# Design review: an antibody Fv against a DUF1127 domain-containing protein from Rhodobacterales

Target, a DUF1127 domain-containing protein: MAYANATQTAEFGFTARFTAFKNSVAQRMARYRVYRETLVELESLTDRDLNDLGLSRAGIKAVALEAAYGN

Starting binder, an antibody Fv (VH and VL): VH: EVQLVESGGGLVQPGGSLRLSCAASGFTLSQYYIHWVRQAPGKGLEWVGWILPFIGNTNYADSVKGRFTISADTSKNTAYLQMNSLRAEDTAVYYCARLQGPIASITPSKISIAYWGQGTLVTVSS VL: DIQMTQSPSSLSASVGDRVTITCRASQDRRDYLAWYQQKPGKAPKLLIYSLSSLQSGVPSRFSGSGSGTDFTLTISSLQPEDFATYYCQQLAGARWTFGQGTKVEIK

In silico complex, binder last:
């Protein structure tokens, strides 16, 4: 019973670690996509639109960063 | 389910102070403009102000500026309205409210106030 | 400084009538123009946003239109559940400003 698992445990451990790495990369790419999409949308607004929303042109990068990386 | 629950209303004398709370659930408060809107008995809606909690930016109606302060505690998912130097004309039901979308997807078409609490009554009377 | 003026302040109508409520604004920010319904003892409910877009769950008998500084909410066939007060709202200069309201009474 006990000795049958060492090789399979190592393969399972490697596969689980590789999957965790892929998910971490995917999550970072998804957050960057949110950042870019938010920034592009805010950059497309006029200065009047930004003012009406209580934002400034100088501050839109900080807003996009929070949208993507704020939890 | 998106919910906003106001609390802290009551009877207070003119010149007094009161703090209202707005407990949010079903969404992350820091990602949204949070508004306070009030309605005096038999009267219309009056916008009071907003906060964008992750930045801490606020804006206020002229009728309350200098007397009211909006704040947020993101760890409790709660916004607050601190009301000082209260006057009889501040008597109203106070609502907290959220926009249609978060800051991440804010556009001119998504900035209308879509989610409202049940309101809490503040009475300023001798 | 935004000012919003609604007319009429109240009206009475029968079930099935076409009802029109108008809102005049001091500024042309139609992209931010919204309409709300409020029933006695209840919080307001968003009906129309961005001038003419229908909020999810709102019946198609409600519609919004307008240009310049004059805006209109129309109920094409008034229903008993439409007894309420209606508010227009506009955003400019980082301020959300409401009209004074229009009370709709069912005859």
């Amino acid at each position: 019973m006990a000795y049958a698992n060492a090789t399979q445990t190592a393969e399972f451990g490697f596969t689980a670690r590789f999957t965790a790495f892929k998910n971490s990369v995917a999550q970072r790419m998804a957050r960057y996509r949110v950042y870019r999409e938010t920034l592009v949308e805010l950059e497309s607004l006029t200065d009047r639109d930004l003012n009406d929303l209580g934002l400034s042109r100088a501050g839109i990068k900080a807003v996009a960063l929070e949208a993507a990386y704020g939890n | 389910e998106v919910q906003l629950v106001e609390s802290g209303g009551g009877l207070v004398q003119p010149g007094g102070s009161l703090r209202l709370s707005c407990a949010a659930s079903g969404f992350t408060l820091s990602q949204y403009y949070i508004h306070w809107v009030r309605q005096a008995p038999g009267k219309g809606l009056e916008w009071v102000g907003w906060i964008l909690p992750f930045i801490g930016n606020t804006n206020y109606a002229d009728s309350v500026k200098g007397r009211f302060t909006i704040s947020a505690d993101t760890s409790k998912n709660t916004a607050y309205l601190q009301m000082n130097s209260l006057r009889a004309e501040d008597t109203a039901v106070y609502y907290c409210a959220r926009l249609q979308g978060p800051i991440a997807s804010i556009t001119p078409s998504k900035i209308s106030i879509a989610y409202w609490g049940q309101g809490t009554l503040v009475t300023v009377s001798s | 400084d935004i000012q919003m003026t609604q007319s009429p302040s109240s009206l009475s109508a029968s079930v099935g009538d076409r009802v029109t409520i108008t809102c005049r604004a001091s500024q042309d920010r139609r992209d931010y123009l919204a309409w709300y319904q409020q029933k006695p003892g209840k919080a307001p409910k968003l009906l129309i946003y961005s001038l003419s877009s229908l909020q999810s769950g709102v019946p198609s008998r409600f519609s919004g239109s307008g240009s310049g500084t004059d805006f209109t909410l129309t109920i094409s066939s008034l229903q008993p559940e439409d007894f309420a007060t209606y508010y227009c709202q506009q955003l400019a200069g980082a301020r959300w400003t409401f009209g004074q309201g229009t009370k709709v009474e069912i005859k």

Every structure and every binding effect below was computed, the effects by scoring modelled interfaces; nothing was measured, and whether any of these designs really binds is unknown. Residues are numbered sequentially along each chain.

## 1. VH Y33P

This replacement was in CDR-H1. In the starting design, VH Y33 used its side chain to hydrogen-bond to the backbone of target L53, and it also packed against that leucine.

The binder with Y33P was predicted to underperform the parent sequence, which stayed as it was. The model gave no trustworthy placement for P33, so its new contacts cannot be described. Proline has neither a hydroxyl nor an aromatic ring, so it probably could not replace what the tyrosine gave at L53.

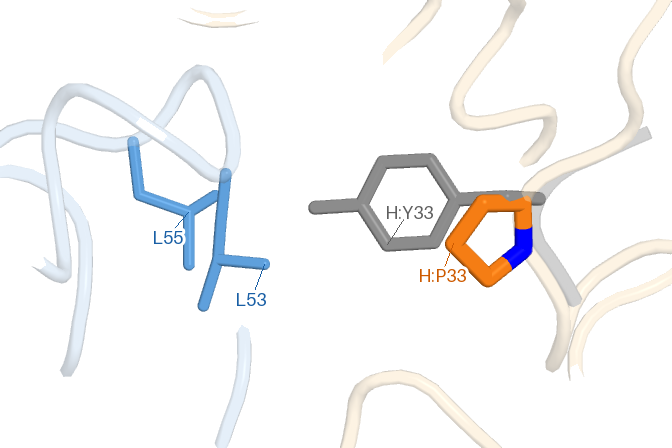
VH Y33P beside target residues L53 and L55, with the old side chain in gray, the new one in orange and the target in blue. In every panel, a dashed line is a polar contact in that particular model; the discussion ignores those that don't recur across predictions.

## 2. VH I55M

VH I55, in CDR-H2, sat at the edge of the interface and made only slight contact with target V63.

Note: I55M was expected to strengthen the complex with the target, and M55 was carried forward. The methionine itself still touched lightly, now reaching both L55 and V63. The clearer changes were elsewhere: the VH Q31 side chain gained a hydrogen bond to the backbone of E66, VH I103 packed against A67, and VL Q27 lost its hydrogen bond to R48. The predicted gain may owe more to those CDR-H1 and CDR-H3 contacts than to the methionine's own.

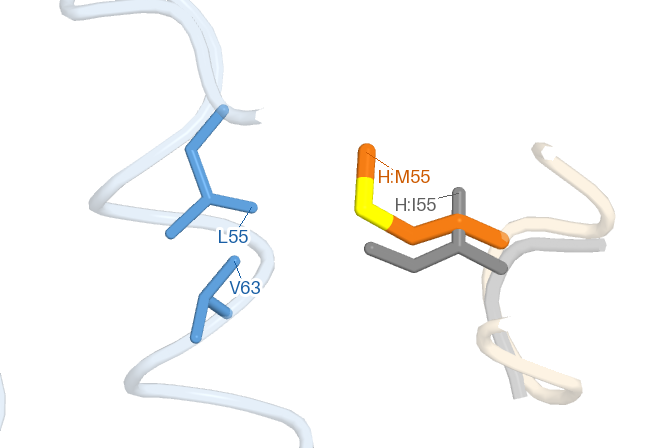
VH I55M near target residues L55 and V63.

## 3. VL G93D

VL G93 lay in CDR-L3, where its backbone hydrogen-bonded to target D52.

Under G93D, binding to the target was predicted to be better, so D93 joined M55 in the parent sequence. The backbone hydrogen bond to D52 remained, but the new side chain brought a negative charge close to that of D52. VH P108 also stopped packing against L45. Two like charges should repel, so the contacts do not explain this result.

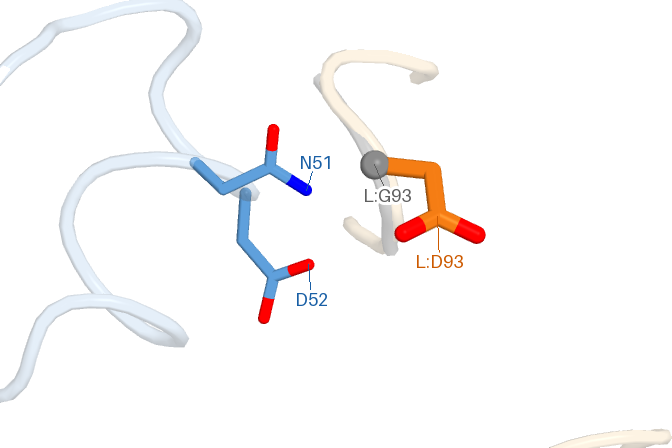
VL G93D near target residues N51 and D52.

## 4. VH I103F

VH I103, in CDR-H3, packed against target V63, E66 and A67 in the parent sequence.

Swapped into the parent sequence, the I103F change was predicted to impair binding badly, and I103 was kept. F103 packed against the same three residues. VH A104 gained packing on A67, while VH S30 lost its hydrogen bond to E66. A bulkier, flat aromatic ring may suit this spot less well than isoleucine, but the contacts alone do not account for so large a predicted drop.

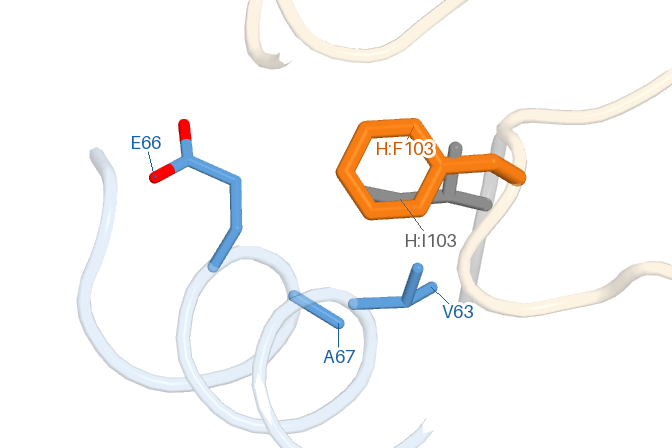
VH I103F against target residues V63, E66 and A67.

## 5. VH S30I, VL Y32F and VL A92V

Three replacements were made together. VH S30, in CDR-H1, hydrogen-bonded to target E66. VL Y32, in CDR-L1, hydrogen-bonded to D49 and packed against D52. VL A92, in CDR-L3, only brushed D52.

The variant S30I, Y32F, A92V was annotated, by prediction, as strongly affinity-lowering, and none of the three was kept. I30 just grazed E66 and N71, F32 packed on D49 and D52 without the hydrogen bond, and V92 touched D52 as lightly as before. VL L91 gained packing on L53. However, VH Q31 and VH N57 lost side-chain hydrogen bonds to the backbones of E66 and G54, and I103 no longer packed on E66. Losing polar partners for acidic residues is a plausible cause, but the round cannot assign blame to any one replacement.

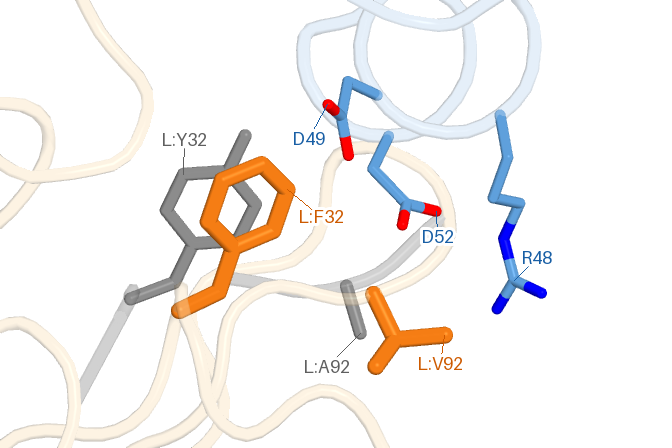
VL Y32F and VL A92V near target residues R48, D49 and D52.

## 6. VH F54L

VH F54, in CDR-H2, packed against target A62, V63 and E66.

The binder with F54L was predicted to match the parent sequence, and F54 was retained. L54 packed against E66 and A67, while neighboring M55 moved into fuller contact with A62, V63 and E66. Against that, S30 and Q31 lost their hydrogen bonds to E66, and I103 lost its packing there. Leucine is still hydrophobic, and the added methionine contacts may have offset the losses.

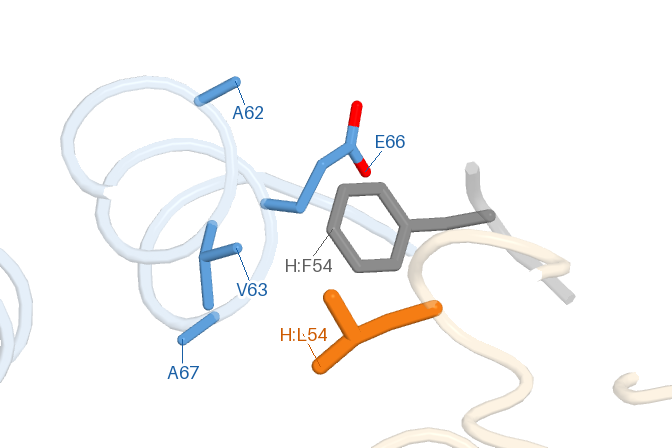
VH F54L near target residues A62, V63, E66 and A67.

## 7. VH Q31V

VH Q31, in CDR-H1, hydrogen-bonded through its side chain to the backbone of target E66.

Note: Q31V was expected to weaken the complex with the target, so Q31 stayed in the parent sequence. V31 made only marginal contact with E66, and I103 lost its packing on both E66 and A67. Valine's side chain cannot hydrogen-bond, which probably explains at least part of the loss.

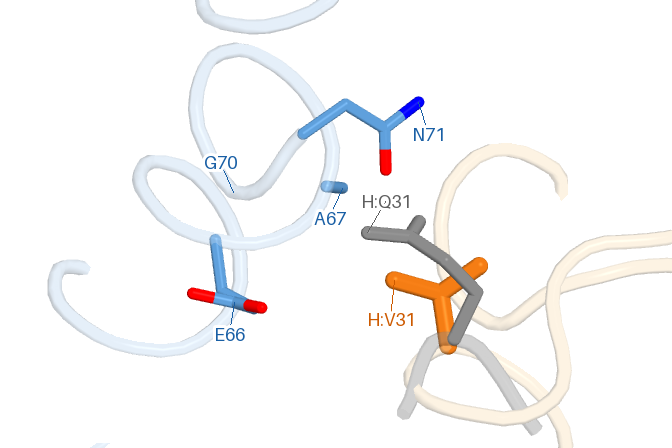
VH Q31V near target residues E66, A67, G70 and N71.

## 8. VH T107I

VH T107, in CDR-H3, packed against target E41.

Under T107I, binding to the target was predicted to be unaffected, and the parent sequence kept its threonine. I107 held on to E41 and added packing against L42 and L45. More hydrophobic contact would usually be welcome, yet here it brought no predicted gain, and the contacts do not show why.

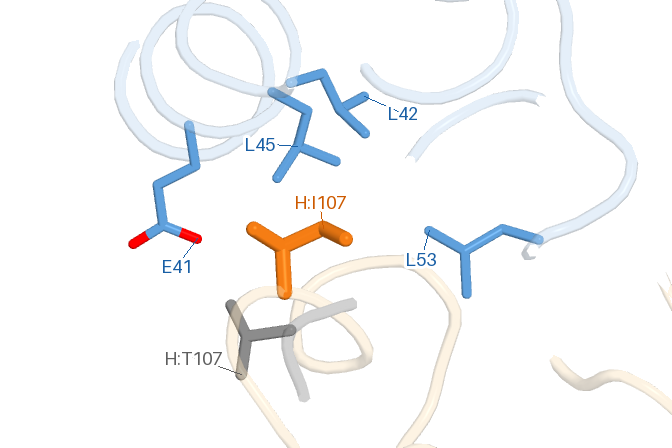
VH T107I near target residues E41, L42, L45 and L53.

## 9. VH Q31E

This round returned to VH Q31 and its side-chain hydrogen bond to the backbone of target E66, this time with an acidic replacement.

Swapped into the parent sequence, the Q31E change was predicted to impair binding, and Q31 again remained. E31 kept no stable contact with the target. S30 lost its hydrogen bond to E66, and I103 its packing on E66 and A67. Glutamate is close to glutamine in size but negatively charged, so repulsion from E66 is the likely reason.

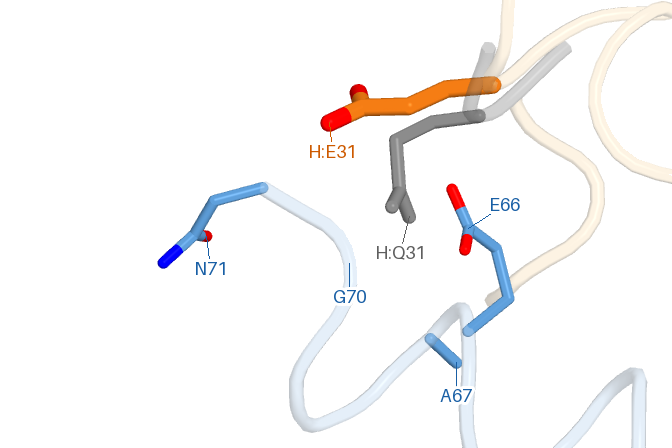
VH Q31E near target residues E66, A67, G70 and N71.

## 10. VH F54E

VH F54 was still the parent residue here, packing against target A62, V63 and E66.

Variant F54E was annotated, by prediction, as affinity-lowering and was not carried forward. E54 lay against E66 and N71, with its negative charge close to that of E66. M55 gained packing on A62 and V63, but S30 and Q31 lost their hydrogen bonds to E66, and N57 lost its bond to the backbone of G54. Trading a hydrophobic ring for an acid beside another acid probably cost more than the methionine recovered.

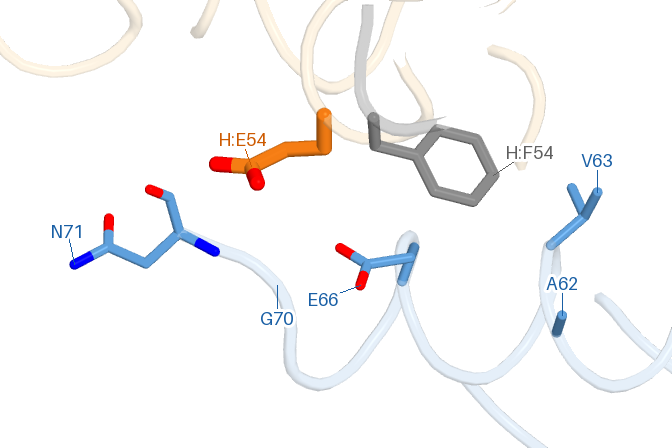
VH F54E near target residues A62, V63, E66, G70 and N71.

## 11. VH Q31L, VH A104V and VL D93N

Again three replacements came together. VH Q31 hydrogen-bonded to the backbone of target E66; VH A104, in CDR-H3, lightly touched T38, E41 and A67; and VL D93 made a backbone hydrogen bond to D52 with its charge close by.

The binder with Q31L, A104V and D93N was predicted to underperform the parent sequence, which was left unchanged. L31 packed on E66 and A67, and V104 on T38 and A67. N93 kept the backbone bond and added a hydrogen bond to N51. S30 lost its bond to E66, and I103 its packing on E66 and A67. Leucine's inability to hydrogen-bond at position 31 may have contributed, though the three effects cannot be separated.

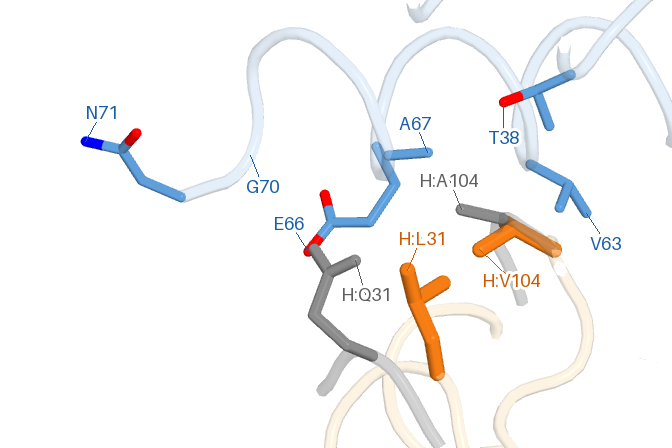
VH A104V and VH Q31L near target residues T38, V63, E66, A67, G70 and N71.

## 12. VL L91G

VL L91, in CDR-L3, packed against target D52.

Note: L91G was expected to leave the complex with the target unchanged, and L91 was retained. G91 had little contact with D52, and VL R29 stopped packing on R48. Meanwhile VH P108 gained packing on L45, D49 and L53. Those new contacts may have made up for the missing leucine side chain.

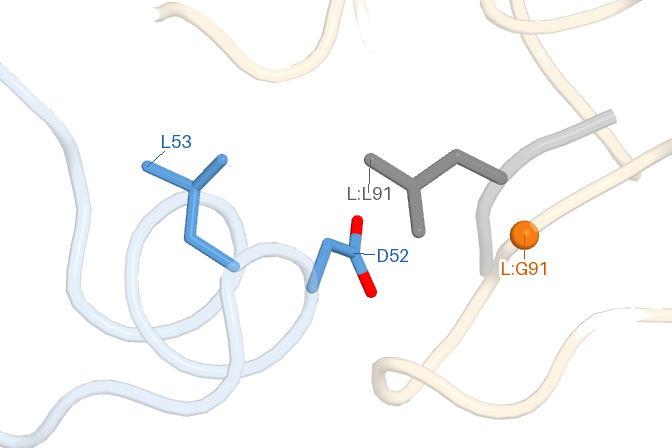
VL L91G near target residues D52 and L53.

## 13. VH F54L, VH A104T and VL A94G

Three replacements were combined here. VH F54 packed on target A62, V63 and E66; VH A104 lightly touched T38, E41 and A67; and VL A94, in CDR-L3, made a backbone hydrogen bond to D52.

Under F54L, A104T and A94G, binding to the target was predicted to be better, and all three entered the parent sequence. L54 packed on E66 and A67, T104 packed on T38, and G94 kept its backbone bond to D52. VH W50 gained packing on L53, and M55 on V63 and E66. S30 and Q31 lost their hydrogen bonds to E66, and I103 its packing there. F54L alone had been predicted neutral, so the gain probably depended on A104T, A94G or the combination; no round separated them.

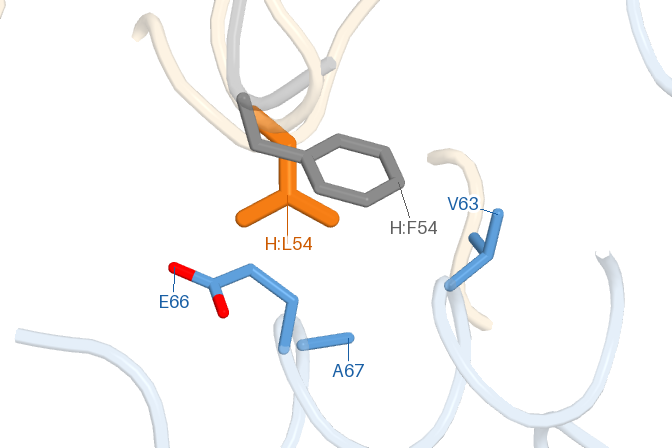
VH F54L near target residues V63, E66 and A67, with the old binder laid onto the new pose.

## 14. VH I103A

In the updated parent sequence, VH I103 packed against target V63.

Swapped into that sequence, the I103A change was predicted to impair binding severely, and the isoleucine stayed. A103 made only faint contact with L42, although M55 gained packing on A62. Alanine is probably too small to fill the hydrophobic role isoleucine played at V63.

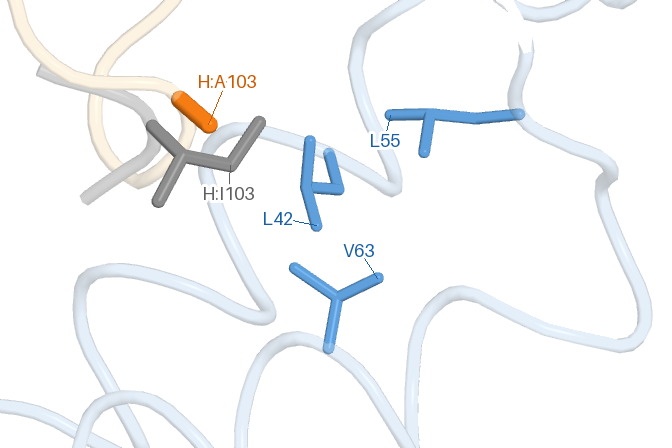
VH I103A near target residues L42, L55 and V63.

## 15. VH L54P

VH L54, brought in two rounds earlier, packed against target E66 and A67.

Variant L54P was annotated, by prediction, as strongly affinity-lowering, and L54 was kept. P54 still packed on E66 but lost A67. M55 gained A62, VH I111 gained L53 and VL Y32 gained D52. In exchange, W50 lost its packing on L53, N57 its hydrogen bond to the backbone of G54, and T104 its packing on T38. Proline's rigidity may have disturbed the CDR-H2 loop, which would fit the losses at W50 and N57.

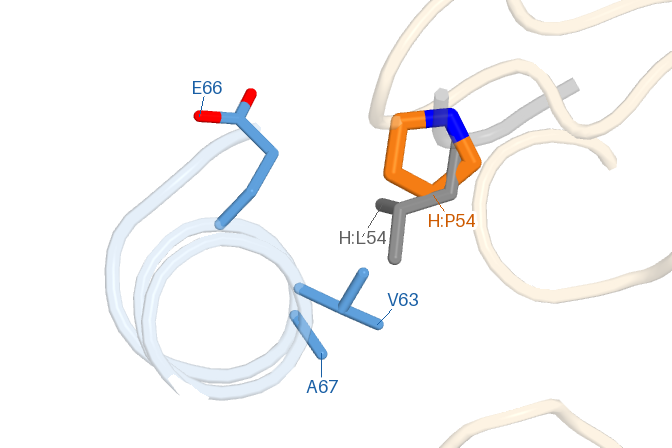
VH L54P near target residues V63, E66 and A67.

## 16. VL Y32R

VL Y32, in CDR-L1, hydrogen-bonded to target D49 and packed against it.

The binder with Y32R was predicted to match the parent sequence, so Y32 was retained. R32 formed a salt bridge with D49, while I103 gained packing on L42 and P108 on L45. A positive charge facing an aspartate is a sensible substitute for the tyrosine's hydrogen bond, which may be why nothing was lost.

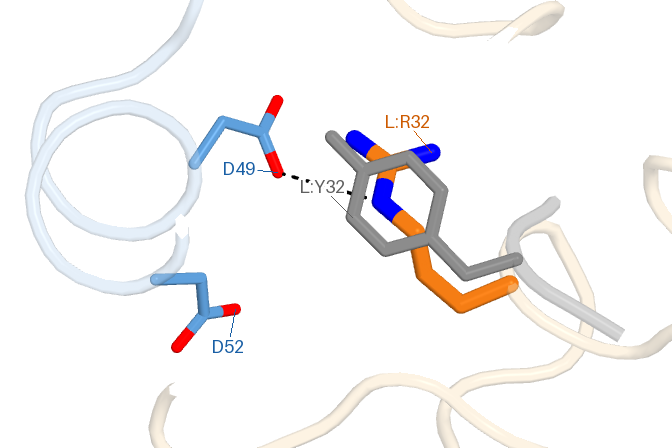
VL Y32R near target residues D49 and D52.

## 17. VH L54Y

VH L54 was again the residue replaced, with its packing on target E66 and A67.

Note: L54Y was expected to weaken the complex with the target by a wide margin, and it was not adopted. The Y54 side chain hydrogen-bonded to the backbone of A62 and packed on V63 and E66. M55 gave up V63 and E66 for L55, and T104 exchanged T38 for A67. The bulkier tyrosine may have displaced M55, but since phenylalanine had been tolerated here in an earlier parent sequence, size alone is not a full explanation.

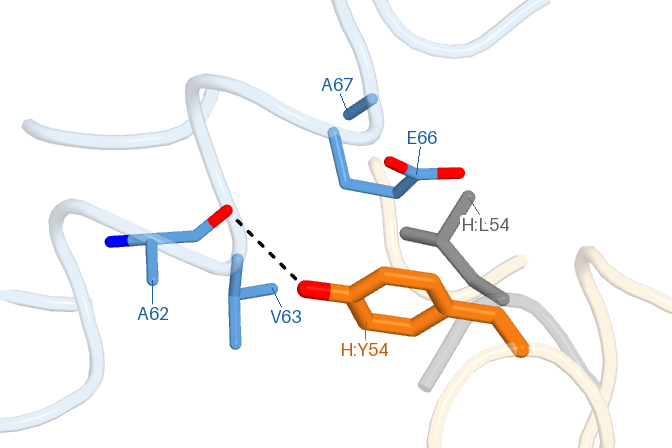
VH L54Y near target residues A62, V63, E66 and A67.

## The final design

The best design was the parent sequence left after round 13. It carried VH F54L, I55M and A104T with VL G93D and A94G, and was predicted to bind far better than the starting design.

Final binder (VH and VL): VH: EVQLVESGGGLVQPGGSLRLSCAASGFTLSQYYIHWVRQAPGKGLEWVGWILPLMGNTNYADSVKGRFTISADTSKNTAYLQMNSLRAEDTAVYYCARLQGPITSITPSKISIAYWGQGTLVTVSS VL: DIQMTQSPSSLSASVGDRVTITCRASQDRRDYLAWYQQKPGKAPKLLIYSLSSLQSGVPSRFSGSGSGTDFTLTISSLQPEDFATYYCQQLADGRWTFGQGTKVEIK

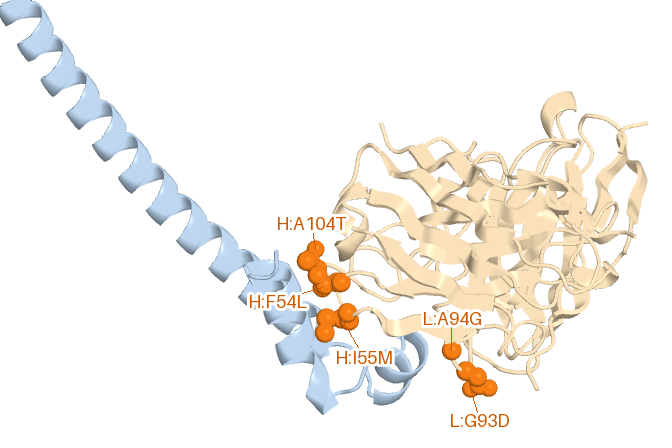
The whole final complex, with the target in pale blue, the binder in pale orange and the side chains that differ from the start as orange spheres.

## What this target wants from a binder

The predictions favor a hydrophobic VH surface over target L53, V63 and A67. At VH 103, isoleucine was the clear preference: both the larger phenylalanine and the smaller alanine were predicted to be far worse. At VH 54, leucine is the safe choice. Phenylalanine was equivalent when tested, while glutamate, proline and tyrosine all lowered predicted binding. Methionine at VH 55 was favored over isoleucine.

Two CDR-H1 positions need side chains that can hydrogen-bond to the target's backbone. VH Y33 served L53, and proline there was unfavorable. VH Q31 served the E66 and A67 stretch; valine and glutamate were each predicted to be worse, and leucine fell short in a combination.

On the VL side, the target offers acidic D49 and D52. Position 32 should carry a polar partner for D49, with tyrosine and arginine predicted equal; phenylalanine appeared only in a losing combination. R29, which was never varied, formed salt bridges with both aspartates in the final model. Aspartate at VL 93 was favored despite its closeness to D52, so that result is best kept as an observation, not a rule.

VH T104 and VL G94 came in together with L54, so their separate worth is unknown. VH 107 and VL 91 tolerated change but offered no predicted gain. The main things to avoid are new acids in VH facing E66, proline at VH 33 or 54, and any change in size at VH 103.